The target is pyridoxamine 5'-phosphate oxidase from Agrococcus.

Target sequence: MALDETARQHLLAQPLTPILAIERPGHPPIAVPVWHQYSPGGDAWILVGDDSEKARLLREAGSATLVVQEVQPRTHYASAACEVVEEHPATDAERRELAERYLPGAAVEQYLEVAAEFGPEVVFLLRPVAWRAADLTMS

Starting nanobody (VHH), numbered sequentially: EVQLVESGGGLVQPGGSLRLSCVGSGRIFIFLTVGWYRQAPGQEPEFLARITPGGGTDYADSVKGRFTISRDLAKSTVYLQMDYLKPEDTAVYYCNANNEVHDYSAWGQGTQVTVSS

All structures and binding outcomes here are computational predictions, and none has been measured.

The first mutant makes the replacement H102→F in the binder's CDR3. The histidine lies against target W35, Y111 and F118 and hydrogen bonds to Y111 and E121. Predicted affinity is lower than for the starting design, which remains the running best. No reliable pose emerges, but phenylalanine cannot form those hydrogen bonds, and their loss may go uncompensated in this sequence.

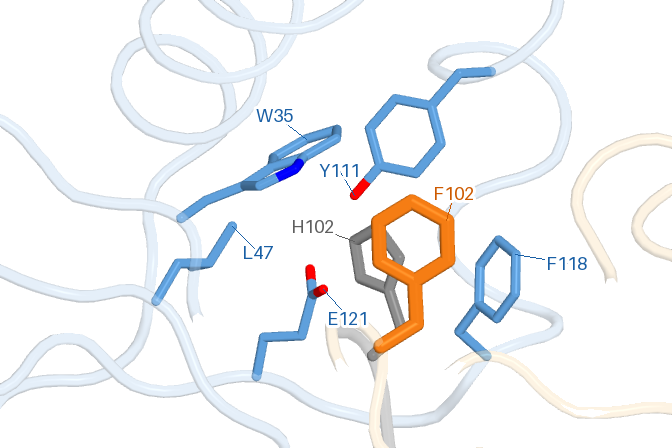
H102→F, with the old side chain gray, the new one orange, and target W35, Y111, F118 and E121 blue. Here and below, any dashes link polar atoms that lie close in one sampled model; a bond that most other predictions lack is treated as absent in the text.

Next come R27→L in CDR1 and D103→E in CDR3. R27 forms a salt bridge with target E113, touches V114 and has a backbone hydrogen bond to E117. D103 hydrogen bonds to the target's G49 backbone, touches S52 and pairs with K54. The combination is predicted to weaken binding greatly, and its placement is uncertain. Either the lost positive charge or the longer acid could be responsible.

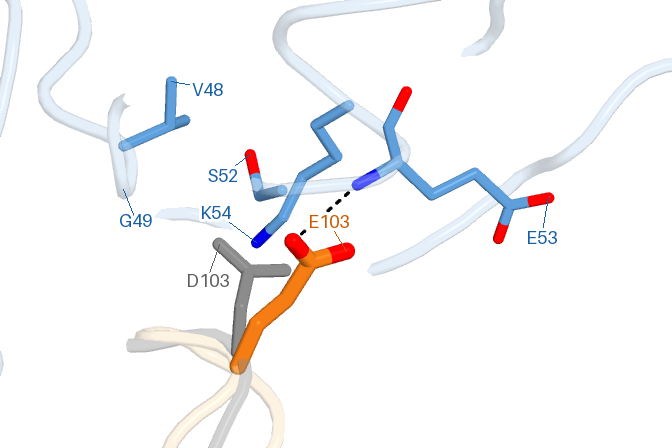
D103→E beside target G49, S52 and K54.

I30→P replaces a CDR1 isoleucine that rests on target Q110. Predicted affinity is lower. There is no dependable pose to inspect, though proline may restrict the loop's backbone unfavorably.

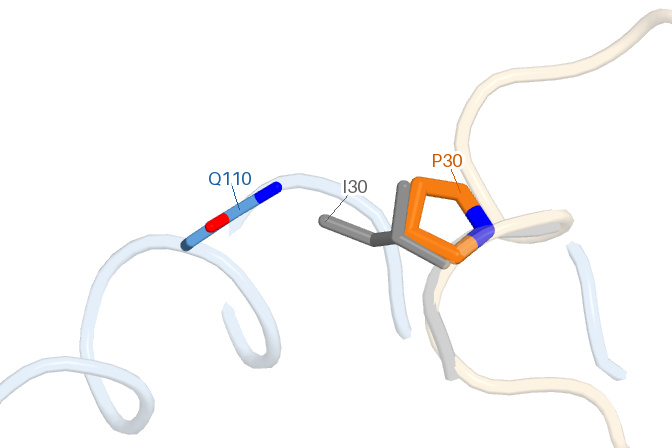
I30→P with target Q110.

R27→M and F31→L change CDR1 together. The arginine pairs with target E113, while the phenylalanine covers Q110, Y111 and V114 on a target helix. Predicted affinity is much lower, with no settled binding geometry. Leucine may cover the helix less well than a broad ring, but the two effects cannot be separated.

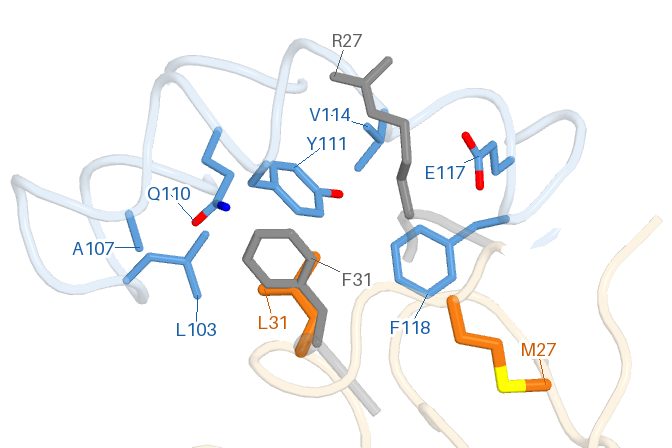
F31→L and R27→M laid onto the earlier pose, with target Q110, Y111, V114 and E117.

Another CDR1 mutant pairs F31→L with G26→P. F31 sits on the target helix, and G26 only grazes target E117. This is predicted to weaken binding sharply. The complex is not modelled reliably, and both the missing ring and a stiffer backbone are plausible causes.

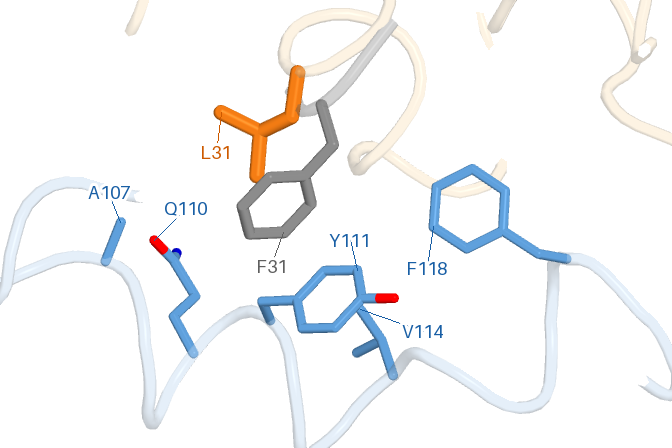
F31→L overlaid on the earlier pose, near target Q110, Y111 and V114.

I30→G comes with V34→I, both in the binder's CDR1. I30 touches target Q110, whereas binder V34 has no lasting target contact. The pair has lower predicted affinity and no clear pose. Glycine might loosen the loop, or the larger isoleucine might disturb the nanobody's own packing.

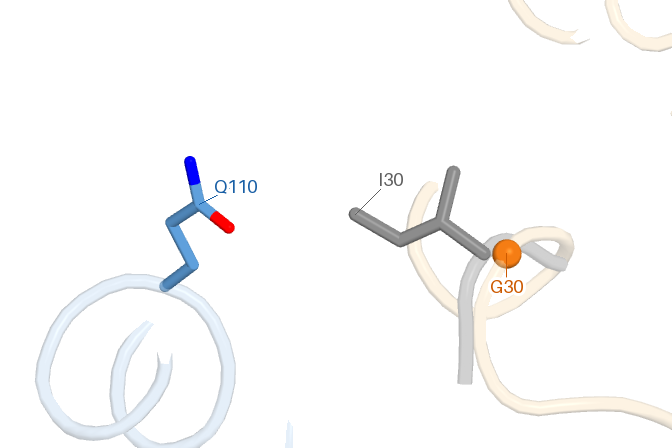
I30→G next to target Q110.

F31→L is then combined with N99→F in CDR3. The old residues meet the same target helix, F31 at Q110, Y111 and V114, and N99 at F118. Binding is predicted to weaken. Without a trustworthy pose, one can only suggest that a new ring at 99 fails to make up for the one removed at 31.

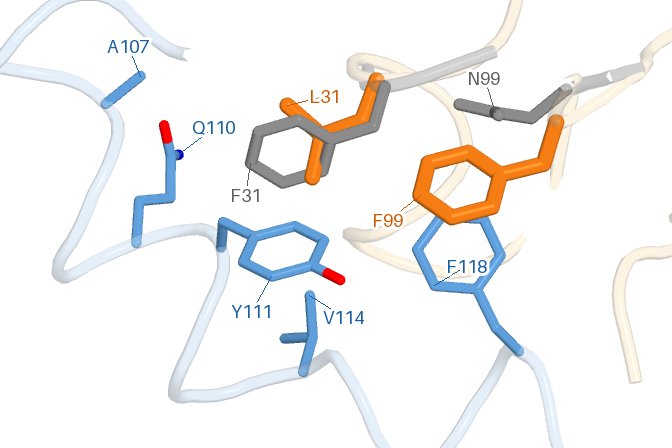
F31→L and N99→F placed on the earlier pose, with target Y111, V114 and F118.

The next mutant has I30→G and S105→D. I30 contacts target Q110, and S105 in CDR3 has no consistent partner on the target. Predicted affinity is lower, and the docking is uncertain. Extra loop flexibility or added negative charge near an acidic target could each contribute.

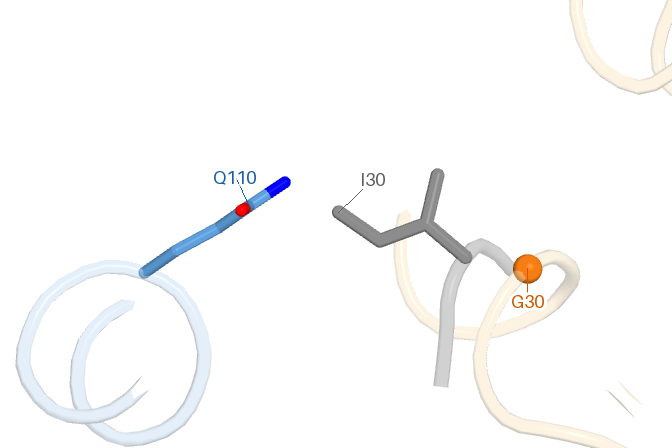
I30→G and target Q110.

L32→I alters a CDR1 leucine that leans on target F118. It is predicted to weaken binding, so the starting design is still the running best. No firm pose is available, but since the two residues are isomers, branching closer to the backbone probably suits this site less well.

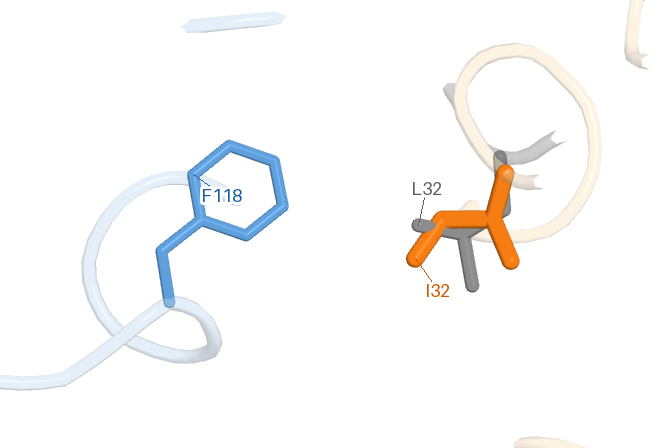
L32→I beside target F118.

V101→I changes a CDR3 valine that sits against target P33, V34 and W35 and makes a backbone hydrogen bond to K54. Predicted affinity is higher, and this becomes the running best. Isoleucine keeps the same packing partners, and binder D103 now also presses against target G49. The backbone hydrogen bonds from binder 101 to target K54 and from binder I28 to target E117 are not seen in this model. The extra carbon probably fills the hydrophobic patch more fully.

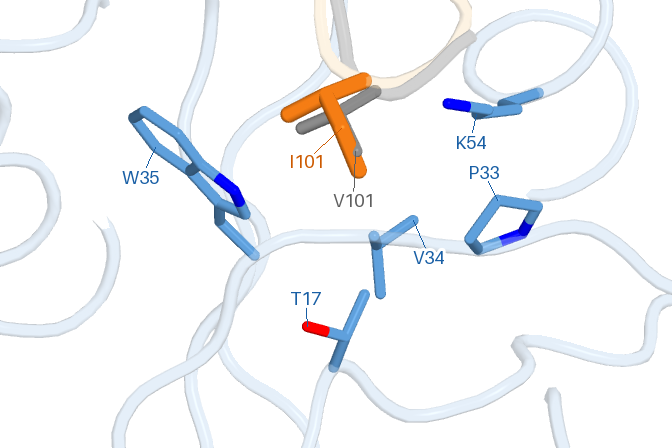
V101→I with target P33, V34, W35 and K54.

With I101 carried forward, D103→Y replaces the aspartate that nestles against target G49, S52 and K54. Predicted affinity is far lower, and no convincing pose is found. Tyrosine gives up the salt bridge to K54 and is likely too bulky for this polar site.

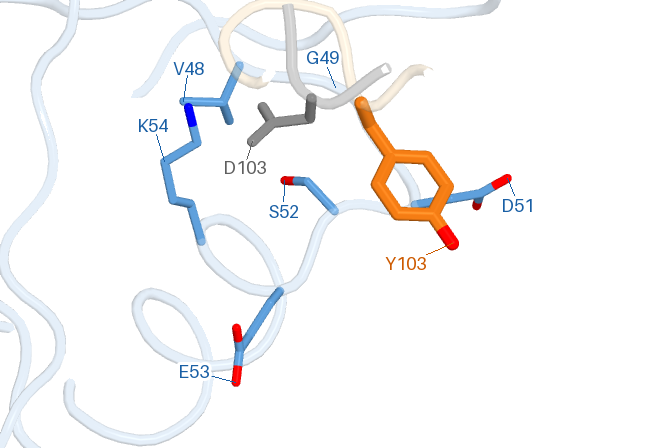
D103→Y among target G49, D51, S52 and K54.

R27→H and I30→A are tried together. In the running best, R27 touches target V114 and has a salt bridge and backbone hydrogen bond with E117, while I30 touches Q110. The pair is predicted to strengthen binding, and both join I101 in the running best. H27 now meets target Q110, and A30 has no steady contact. Binder F31 reaches target A107, and binder E1 and V2 engage target E117. Binder I28 loses target E117 and F118, and binder N99 also leaves F118. CDR1 may settle better on the helix, though neither replacement can be credited alone.

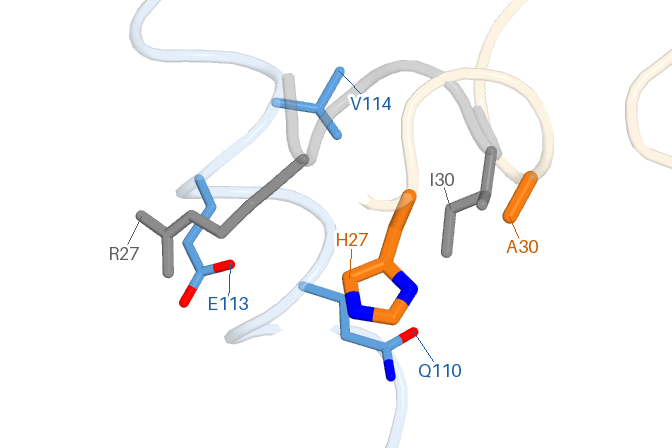
R27→H and I30→A, with the old binder laid onto the new pose near target Q110, E113 and V114.

On this background, H102→F is made alone, replacing the histidine that contacts target W35 and F118 and hydrogen bonds to Y111 and E121. Predicted affinity is much lower. F102 touches Y111 and F118 but loses W35 and the hydrogen bonds. Binder E1, V2 and H27 also lose their helix contacts. These losses apparently outweigh new packing of binder I28 on target F118 and binder E100 on target V32.

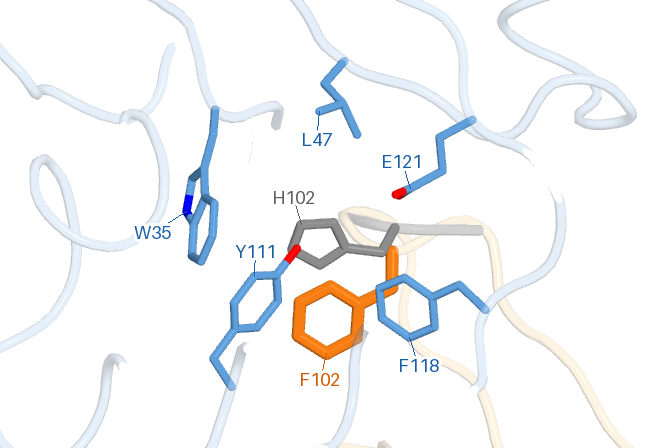
H102→F surrounded by target W35, L47, Y111, F118 and E121.

H102→F is next paired with Y104→I in CDR3. Both old rings touch target F118, and H102 also supplies its hydrogen bonds. This mutant is predicted to weaken binding greatly and cannot be placed with confidence. H102→F alone is already costly here, so the effect of I104 is unclear.

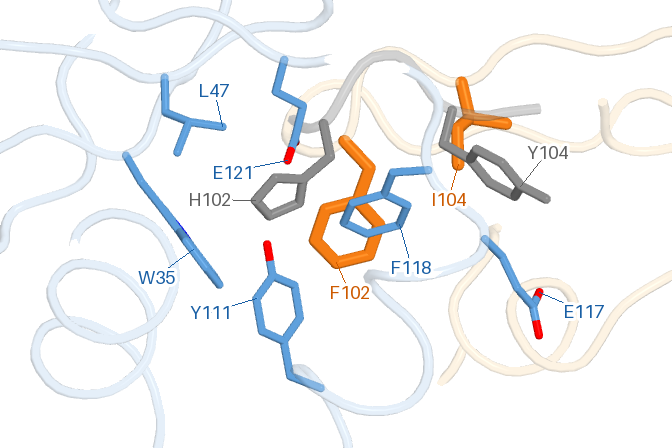
H102→F and Y104→I with target W35, Y111, E117 and F118.

Another mutant combines H102→F with S105→D, changing the histidine among the target's aromatic residues and a serine without stable contacts. Predicted affinity is far lower. F102 contacts target W35, Y111 and F118, binder H27 shifts from target Q110 to V114, and binder I28 regains target E117 and F118. Binder E1 and V2 release E117. Keeping the ring's packing evidently is not enough, and the aspartate offers no apparent rescue.

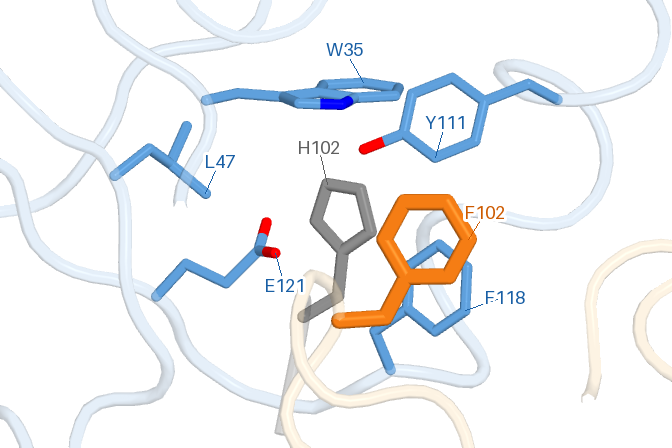
H102→F near target W35, Y111, F118 and E121.

F31→D and Y104→V replace two rings on the target helix: F31 spans A107, Q110, Y111 and V114, and Y104 meets F118. Binding is predicted to weaken substantially, with no well-defined pose. A charge on a largely hydrophobic surface and reduced cover for F118 are both likely penalties.

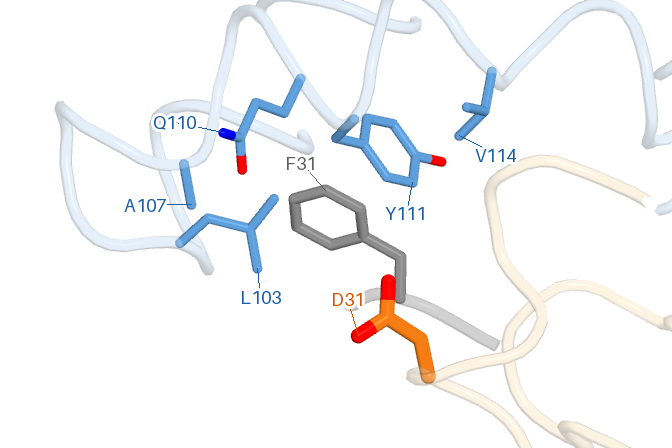
F31→D with target L103, A107, Q110, Y111 and V114.

H102→F is also combined with A106→R in CDR3. H102 has its aromatic neighbors and hydrogen bonds to target Y111 and E121, while A106 makes no persistent target contact. Predicted affinity is higher, and both replacements enter the running best. F102 lies against target W35, Y111 and F118. Binder I28 regains target E117 and F118, and binder F31 reaches target L103, while binder I101 and E1 lose some contacts. Comparison with H102→F alone on the same background shows that A106→R makes the difference, yet R106 has no steady target contact to explain it. Long-range attraction to the acidic target or a change in loop shape is possible.

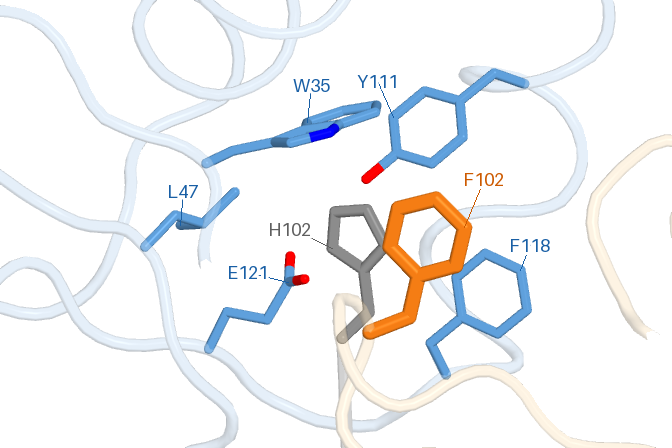
H102→F alongside target W35, L47, Y111, F118 and E121.

The best design overall carries R27→H, I30→A, V101→I, H102→F and A106→R. Its predicted affinity is much higher than the starting design's, and its interface is modelled with confidence.

Final sequence: EVQLVESGGGLVQPGGSLRLSCVGSGHIFAFLTVGWYRQAPGQEPEFLARITPGGGTDYADSVKGRFTISRDLAKSTVYLQMDYLKPEDTAVYYCNANNEIFDYSRWGQGTQVTVSS

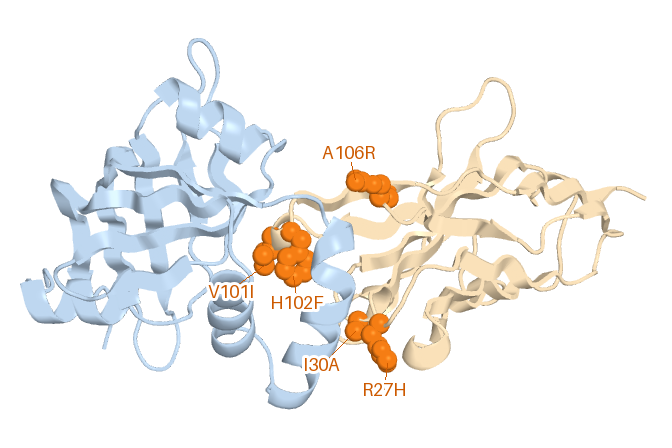
The whole final complex, with the target pale blue, the binder pale orange and side chains that differ from the start as orange spheres.

The predictions favor a binder that covers the target helix from A107 to F118 with hydrophobic side chains: isoleucine at 28, phenylalanine at 31, leucine at 32 and tyrosine at 104. Histidine at 27 and alanine at 30 are favored as a pair. In CDR3, isoleucine at 101 suits target P33 and W35, and a ring at 102 fits among target W35, Y111 and F118. Phenylalanine is favored there only alongside R106, which is never tested with histidine. Binder E100 and D103 supply acids for target K54, and the short D103 also hydrogen bonds to the target's G49 backbone.

The predictions disfavor proline at 30, isoleucine at 32 and tyrosine at 103. Predicted affinity is also lower in every mutant that removes the ring at 31 or 104, or introduces P26, L27, M27, G30, F99, E103 or D105. Those replacements always come with another, so their individual costs remain uncertain.